# A nanobody against a Thermoprotei B box-type domain-containing protein

Target, a B box-type domain-containing protein from Thermoprotei: MTHINREDLCEICGLKKASYRCRICRRFVCEDHYDINENICSVCKETLCRVCRKNLSITTCPSCGRLVCHSCLIDTRVGIKICFLCKINGRDKDFINKIFYYKKSFMRTSIASK

Starting nanobody, numbered sequentially along the chain: EVQLVESGGGVVQPGGSLRLSCAASGSIRNIILMAWYRQAPGKQRELVALINDKRAIWSADSVKGRFTISRVNAKDTVYLQMNSLRPEDTALYYCYMFDQVGDREWNYWGQGTLVTVSS

Here is the predicted structure of the unmutated complex.
């Protein structure tokens, strides 16, 4: 039988039979597009939060570059959000000092131009 | 003045379970982060697990799947459920809480509760 039912095929590649279901997006996918350790499809794996590994990321942490979801961000005193791993590891102090240095330089340049 | 009071440590056989508790004495209304650290003899203190005010959780790879952190905000309390304990989990376990209001930060540490895993 050569009839292929798309509902039985991997929703990512369309070529192999779907054998798994992604826990996040609920797509049915083949073994080639499924991460057995995270129980997610390859599409969701690309954007999975690197901190909690439960939610999809919405941005990268400006301190460390990790993909992070909304729930894994924490405010700093300069109004920029960083991931809570950077906060608890003390990396926020170096990052905040760098931001203050750049803000001071930008403000001085702008004032002097006027 | 805020003090963190840890409990639940003890001696347990490999494969056993313990539940650590840590409660804040006094008022901390905006605890942003709650965490457990541990320090084995001769080793550096390491972060074991962390939970924030939005219930996002991180755990070290060495304890993932075995330890579960949780918090109860109404009681300013953090818990660590430790299952499938191994001898390498033997350490002094420290509770940590972090609060932030504006530019001011407060870091609170417990005195530690000893966990010994031995046959």
């Amino acid at each position: 039988m050569t009839h292929i039912n798309r509902e039985d095929l991997c929703e990512i590649c369309g070529l192999k039979k779907a054998s798994y279901r992604c826990r996040i997006c609920r797509r049915f996918v083949c073994e080639d597009h499924y991460d057995i350790n995270e129980n997610i499809c390859s599409v969701c794996k690309e954007t999975l939060c690197r901190v909690c590994r439960k939610n999809l990321s919405i941005t990268t942490c400006p301190s460390c570059g990790r993909l992070v979801c909304h729930s894994c961000l924490i405010d700093t005193r300069v109004g920029i959000k960083i991931c809570f791993l950077c906060k608890i590891n003390g990396r926020d102090k170096d990052f905040i000092n760098k931001i203050f240095y750049y803000k001071k330089s930008f403000m001085r340049t702008s004032i002097a131009s006027k | 003045e805020v003090q963190l009071v840890e409990s639940g440590g003890g001696v347990v056989q490999p494969g056993g379970s313990l539940r650590l508790s840590c409660a804040a004495s006094g008022s901390i209304r905006n605890i942003i982060l709650m965490a457990w650290y541990r320090q084995a003899p001769g080793k550096q203190r390491e972060l074991v697990a962390l939970i924030n005010d939005k219930r996002a959780i991180w755990s070290a790879d060495s304890v993932k799947g075995r330890f579960t952190i949780s918090r109860v905000n109404a009681k300013d309390t953090v818990y660590l459920q430790m299952n499938s304990l191994r001898p390498e989990d033997t350490a002094l376990y420290y509770c940590y809480m972090f609060d932030q209001v504006g530019d001011r930060e407060w870091n609170y540490w417990g005195q530690g509760t000893l966990v010994t895993v031995s046959s």

All structures and binding changes here are computed, not measured.

## CDR2 and the target's Phe84 helix

The first mutant is Leu50Asn, and the predicted verdict is a large loss. The binder's Leu50, in CDR2, rests against the target's Phe84 and Ile88, while the asparagine version cannot be placed on the target with confidence. A polar amide is probably a poor partner for these two hydrophobic side chains.

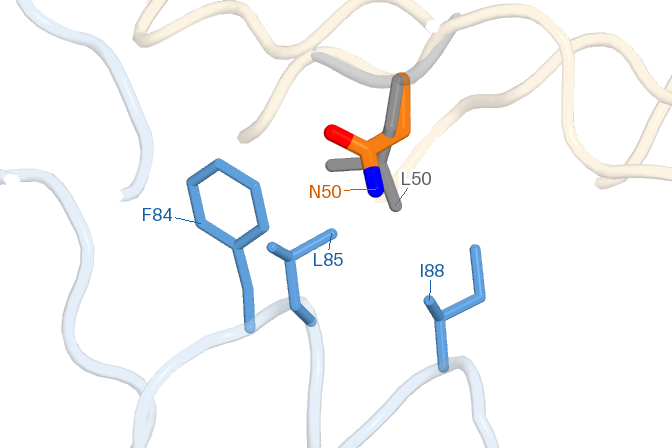
Leu50Asn overlaid on the earlier pose near Phe84, Leu85 and Ile88, with the old side chain gray, the new one orange and target residues blue. Here and below, any dashes link polar atoms that lie close in one sampled model; some don't hold up in repeat predictions, and the text doesn't count them.

Should Ile57Thr + Trp58Tyr be adopted, the target is expected to be held more weakly. In the binder's CDR2, Ile57 only grazes the target's Val51 and Cys52, whereas Trp58 lies against Leu85. The mutant has no reliable pose. Shrinking the large indole ring may cost hydrophobic contact, though the two replacements are not separated here.

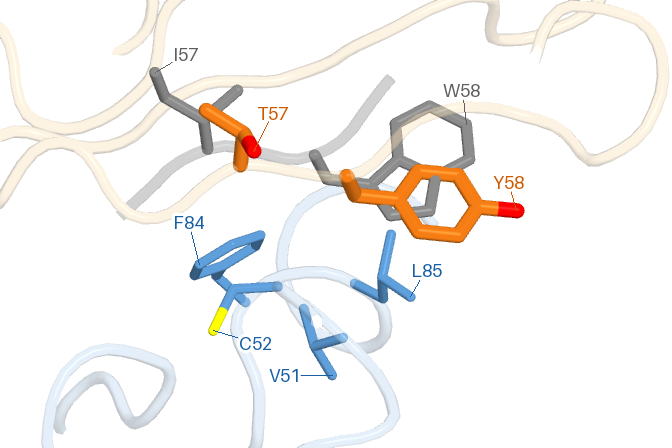
Ile57Thr + Trp58Tyr beside the target's Val51, Cys52, Phe84 and Leu85.

## CDR3 and the target's Asp75 strand

Gln100Arg + Trp106Tyr in CDR3 gives a predicted better binder than the best design so far, and both replacements carry forward. Gln100 only brushes the target's Asp75 and Lys87, but Arg100 lies against Asp75 and hydrogen-bonds to its backbone. A long, positive side chain plausibly suits this acidic spot. Position 106 makes no steady contact either way, so arginine is the likelier contributor, although it is not tested alone.

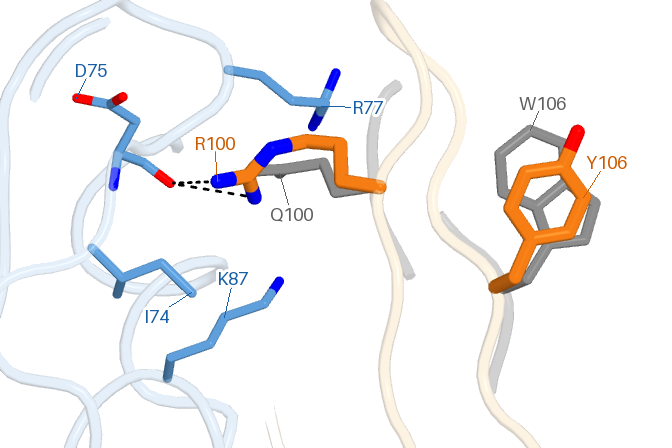
Gln100Arg + Trp106Tyr with the target's Ile74, Asp75, Arg77 and Lys87.

## The surface around the target's Phe84 and Lys87

Next comes Leu33Lys + Leu50Asp + Asp103Ser, and the computed verdict is a large loss. The binder's Leu33, in CDR1, contacts the target's Ile74, Phe84 and Lys87, and Leu50 covers Phe84, Leu85 and Ile88. Asp103, in CDR3, just reaches Arg77. No dependable pose emerges. Charges are costly to bury, so the two leucine replacements are the natural suspects.

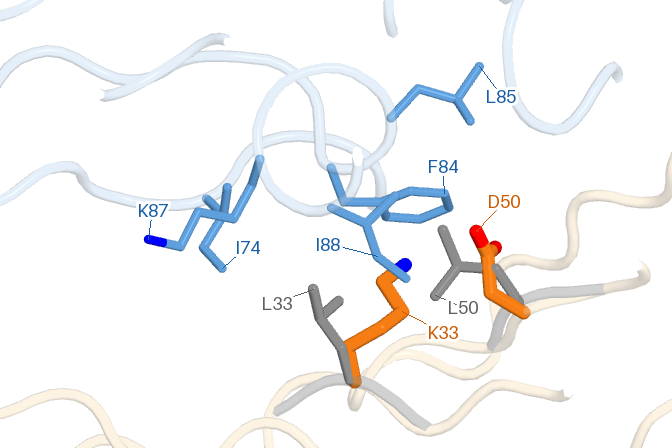
Leu33Lys + Leu50Asp overlaid on the earlier pose near the target's Ile74, Phe84, Leu85, Lys87 and Ile88.

With Asn52Arg + Ile57Leu + Glu105Gln, the target is predicted to be held far more weakly. The binder's Asn52, in CDR2, hydrogen-bonds to the backbone of the target's Ser71 and leans on Phe84. Ile57 is peripheral, and Glu105, in CDR3, forms a salt bridge with Lys87. The mutant's placement is uncertain. Arginine may be too long for the asparagine's site, and glutamine has no charge to offer Lys87.

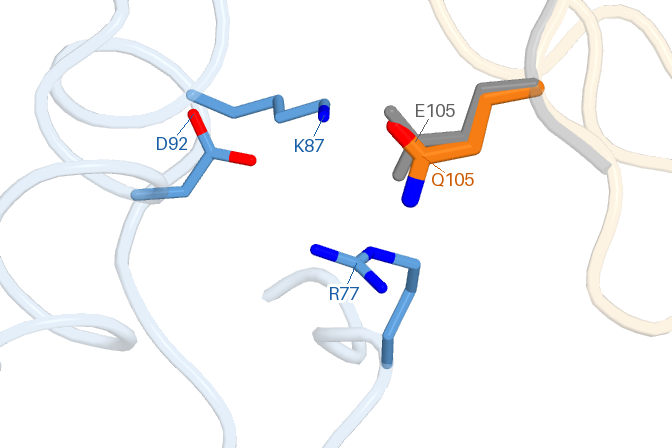
Glu105Gln overlaid on the earlier pose near the target's Arg77, Lys87 and Asp92.

Leu33Lys alone is computed to make a much poorer binder than the best design so far. Leucine's contacts with the target's Ile74, Phe84 and Lys87 give way to an unreliable pose, so this replacement needs no partners to do damage. It would put a positive charge on a largely hydrophobic surface and beside another lysine, both probably unfavorable.

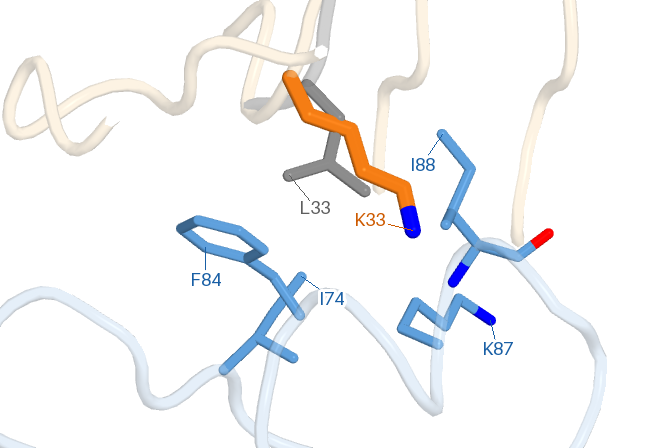
Leu33Lys overlaid on the earlier pose among the target's Ile74, Phe84, Lys87 and Ile88.

For Leu33Val + Trp58Leu, the predicted verdict is a large loss. The binder's Leu33 spans the target's Ile74, Phe84 and Lys87, and Trp58 now meets Val51 as well as Leu85. The mutant cannot be positioned convincingly. Both new side chains are hydrophobic but smaller, which suggests that reach matters at one or both sites.

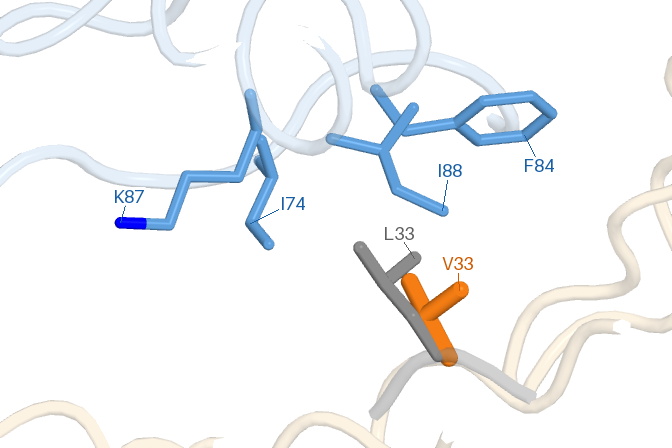
Leu33Val overlaid on the earlier pose among the target's Ile74, Phe84, Lys87 and Ile88.

## CDR3 and the edges of the interface

Should Arg100Asn be adopted, the modelled grip on the target becomes far weaker. The binder's Arg100 contacts the target's Asp75 and bonds to its backbone, while asparagine leaves no trustworthy pose. Asparagine can donate hydrogen bonds too, but it is short and neutral. This single replacement supports the idea that arginine's length, charge or both matter here.

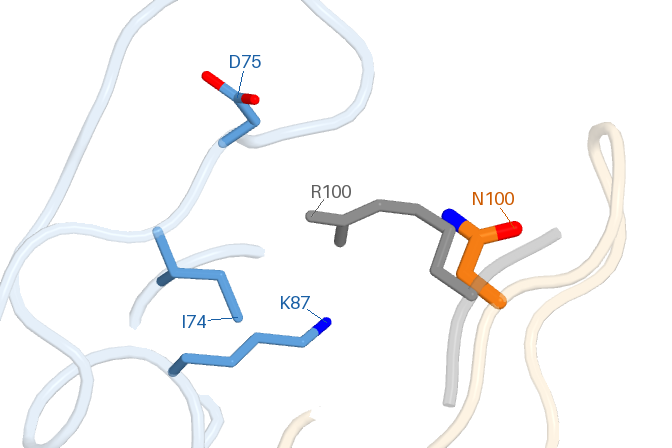
Arg100Asn near the target's Ile74, Asp75 and Lys87.

Ile57Val + Tyr96Arg + Asp103Glu is predicted to bind much more poorly than the best design so far. The binder's Ile57 and Asp103 make only glancing contacts, but Tyr96, in CDR3, sits against the target's Ile88. The resulting pose is unreliable. Trading an aromatic ring for a charge next to isoleucine looks the likeliest cause, since the other two replacements are conservative.

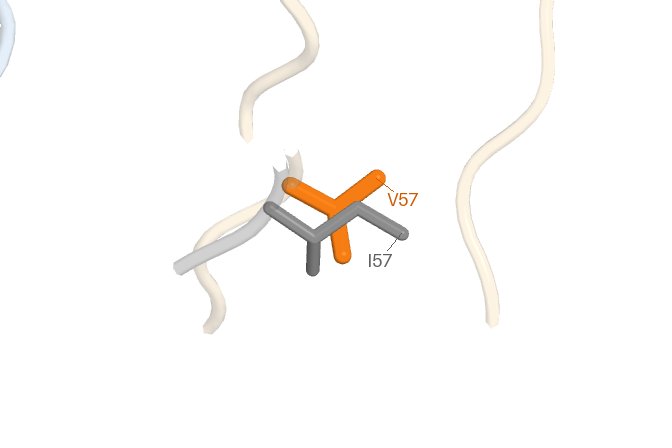
Ile57Val, with no target residue close enough to be drawn.

Glu105Gln now comes on its own, and the computed verdict is a loss. The binder's Glu105 pairs with the target's Lys87 but also sits near the like-charged Asp92. Glutamine keeps the shape without the charge and yields no secure pose, so the attraction seems to outweigh the repulsion. The earlier triple mutant loses more, suggesting that Asn52Arg or Ile57Leu adds its own cost.

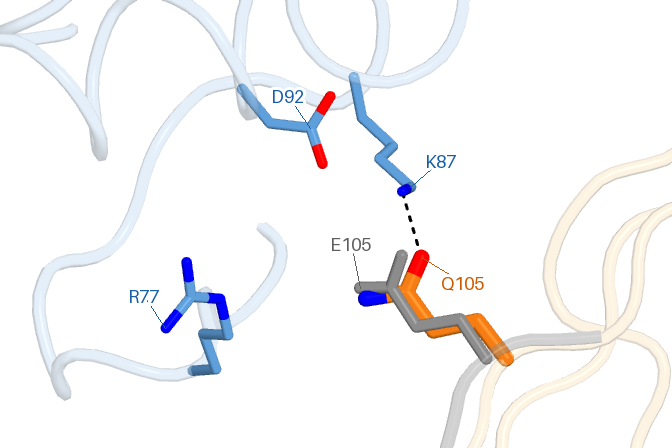
Glu105Gln near the target's Arg77, Lys87 and Asp92.

## CDR1 and the target's Ile74 to Ile88 surface

If Ile32Tyr is adopted, the target is expected to be held far more weakly. The binder's Ile32, in CDR1, meets the target's Ile74, a simple pairing of aliphatic side chains. With tyrosine the binding arrangement is unclear. The larger, hydroxyl-bearing ring may fit badly or disturb the loop.

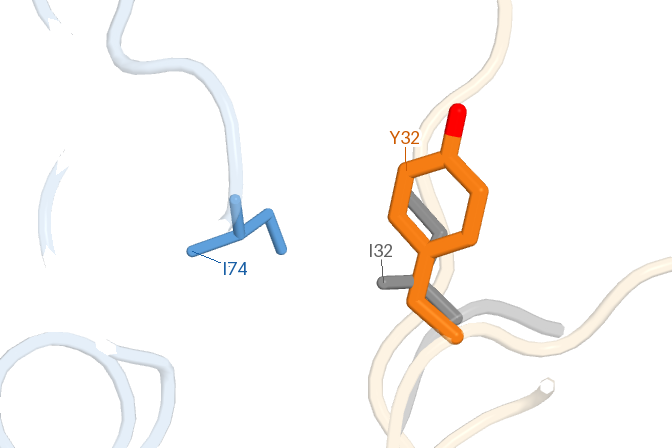
Ile32Tyr beside the target's Ile74.

Leu33Arg + Ile57Met makes a much poorer predicted binder than the best design so far. The binder's Leu33 engages the target's Ile74, Phe84 and Lys87, while Ile57 skims Val51, Cys52 and Phe84. The mutant finds no convincing pose. The result echoes Leu33Lys and fits a site that disfavors positive charge, though methionine's share is unknown.

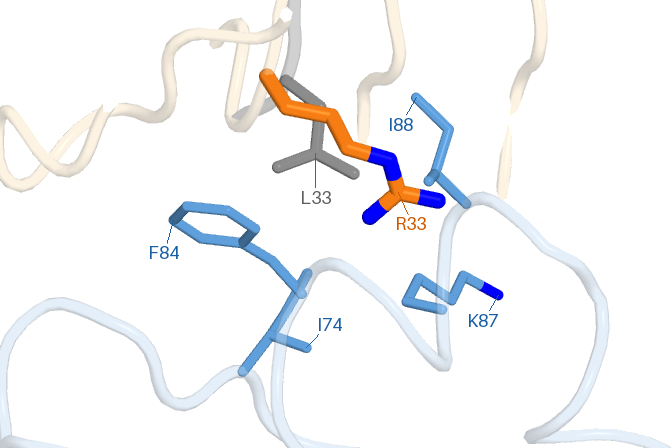
Leu33Arg overlaid on the earlier pose among the target's Ile74, Phe84, Lys87 and Ile88.

For Leu33Ile + Ile57Thr + Arg104Asp, the predicted verdict is a gain, and all three carry forward. The contacts do not explain it. The binder's Ile33 touches the target's Phe84, Lys87 and Ile88 only lightly, where leucine had firmer contacts. Thr57 still grazes Val51 and Cys52, and position 104, in CDR3, has no steady partner before or after. Isoleucine does keep leucine's size and hydrophobicity. Since Thr57 is tolerated here, suspicion for the earlier Ile57Thr + Trp58Tyr loss shifts toward the tyrosine.

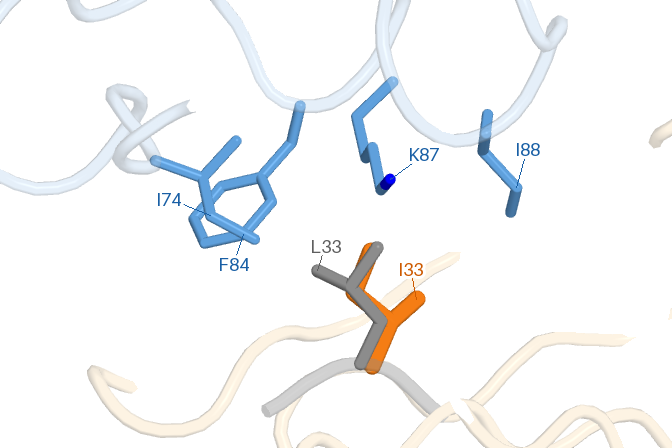
Leu33Ile among the target's Ile74, Phe84, Lys87 and Ile88.

Should Ile33Val + Ala35Val + Phe98Asp be adopted, the computed hold on the target is far weaker. The binder's CDR1 residues Ile33 and Ala35 both skim the target's Ile88, and Phe98, in CDR3, lies against Lys87. No reliable pose remains. Aspartate might seem a good partner for lysine, but it would also sit near hydrophobic Ile88. The valines could equally be responsible, by shortening one side chain and enlarging another.

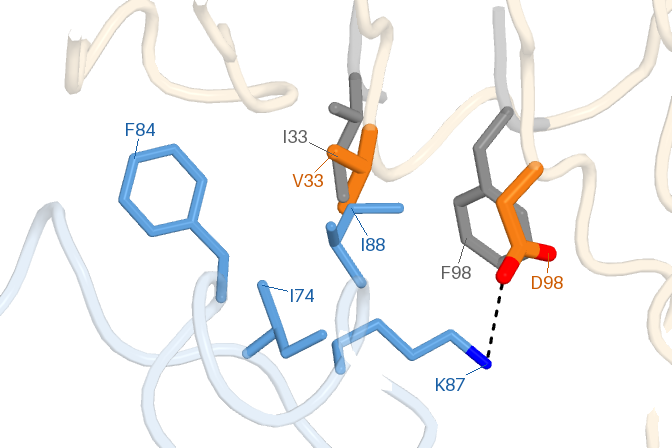
Ile33Val + Phe98Asp near the target's Ile74, Phe84, Lys87 and Ile88.

Phe98Ile is predicted to bind better than the best design so far, and it carries forward. The binder's Phe98 lies against the target's Lys87, whereas Ile98 only brushes Ile88. Meanwhile Ile33 gains firm contacts with Ile74, Lys87 and Ile88, and the framework residues Tyr37 and Leu47 lose theirs with Ile88. The smaller side chain may let the target settle closer to CDR1, which would make the benefit indirect.

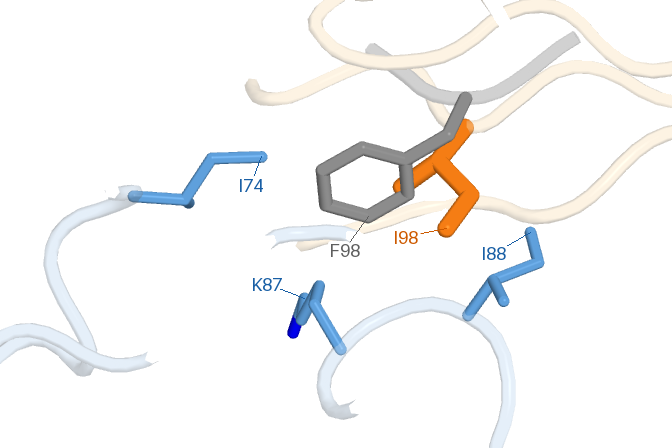
Phe98Ile near the target's Ile74, Lys87 and Ile88.

## CDR2, CDR1 and the target's Ser71 helix

For Ile33Thr + Asn52His, the modelled verdict is a large loss. The binder's Ile33 contacts the target's Ile74, Lys87 and Ile88, and Asn52 bonds to the Ser71 backbone while touching Phe84. The mutant cannot be placed reliably. Threonine is smaller and more polar than isoleucine, and histidine's ring may not reproduce the amide's bonding geometry, so either could be the cause.

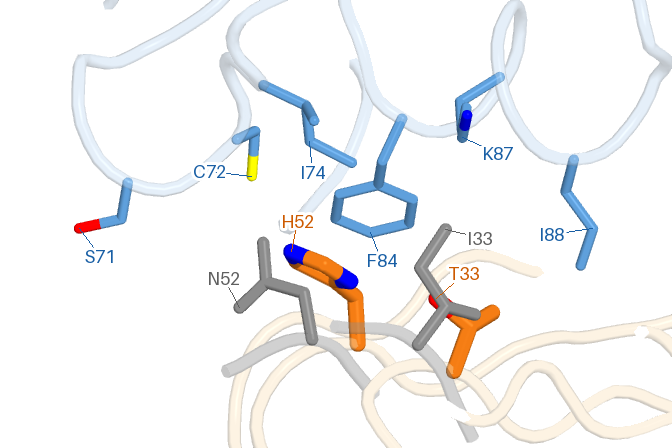
Ile33Thr + Asn52His with the target's Ser71, Cys72, Ile74, Phe84, Lys87 and Ile88.

With Lys54Ile + Trp58Tyr + Asp104Arg, the target is predicted to be held far more weakly. The binder's position 54, in CDR2, stays against the target's Ser71. Tyr58 keeps Leu85 but trades Val51 for Phe84, and position 104 still has no steady contact. Elsewhere, Ile32 gains contact with Ile74, while Ile33 loses Ile88 and Leu50 loses Leu85. The central packing may be loosening, although no one replacement can be blamed.

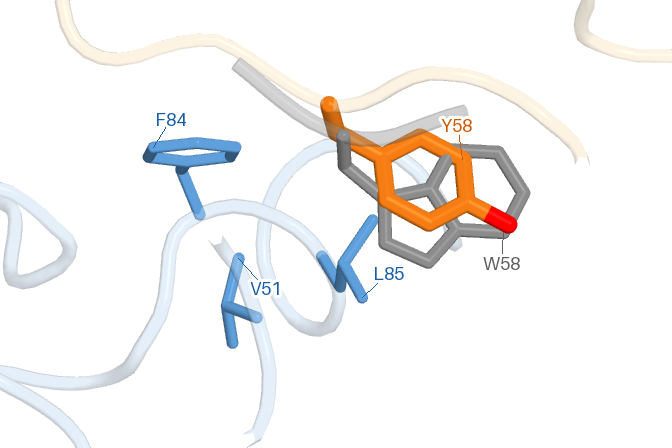
Trp58Tyr beside the target's Val51, Phe84 and Leu85.

## What this target wants

The overall best design carries Leu33Ile + Ile57Thr + Phe98Ile + Gln100Arg + Arg104Asp + Trp106Tyr. It is predicted to bind far better than the start, with moderate confidence in the modelled interface.

Its sequence: EVQLVESGGGVVQPGGSLRLSCAASGSIRNIIIMAWYRQAPGKQRELVALINDKRATWSADSVKGRFTISRVNAKDTVYLQMNSLRPEDTALYYCYMIDRVGDDEYNYWGQGTLVTVSS

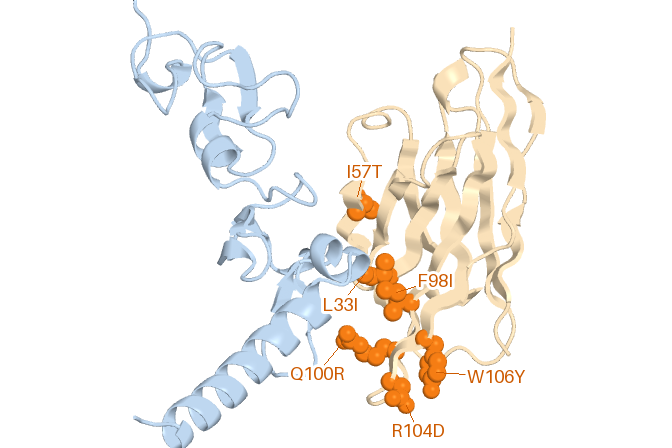
The final complex, with the target pale blue, the binder pale orange and side chains that differ from the start as orange spheres.

The predictions favor hydrophobic cover for the target's Ile74, Phe84, Leu85 and Ile88. On the binder, that means isoleucine or leucine at 33, leucine at 50, tryptophan at 58 and tyrosine at 96. Isoleucine beats tyrosine at 32 and phenylalanine at 98, so more bulk does not necessarily help. The binder's Lys54 and Ala56 complete the contact around the target's Ser71 helix.

Around this core, the predictions favor three polar anchors: the binder's Asn52 bonded to the target's Ser71 backbone, Arg100 bonded to the Asp75 backbone, and Glu105 paired with Lys87. Arg100 and Glu105 are supported by single replacements, even though they end up near the like-charged Lys87 and Asp92, respectively. Thr57, Asp104 and Tyr106 have little or no target contact, and their individual value is unresolved.

The predictions argue most directly against lysine at binder position 33, asparagine at 50 or 100, tyrosine at 32 and neutralizing Glu105. Combined mutants also caution against smaller side chains at 33 or 58, larger ones at 52, and charges at 50, 96 or 98.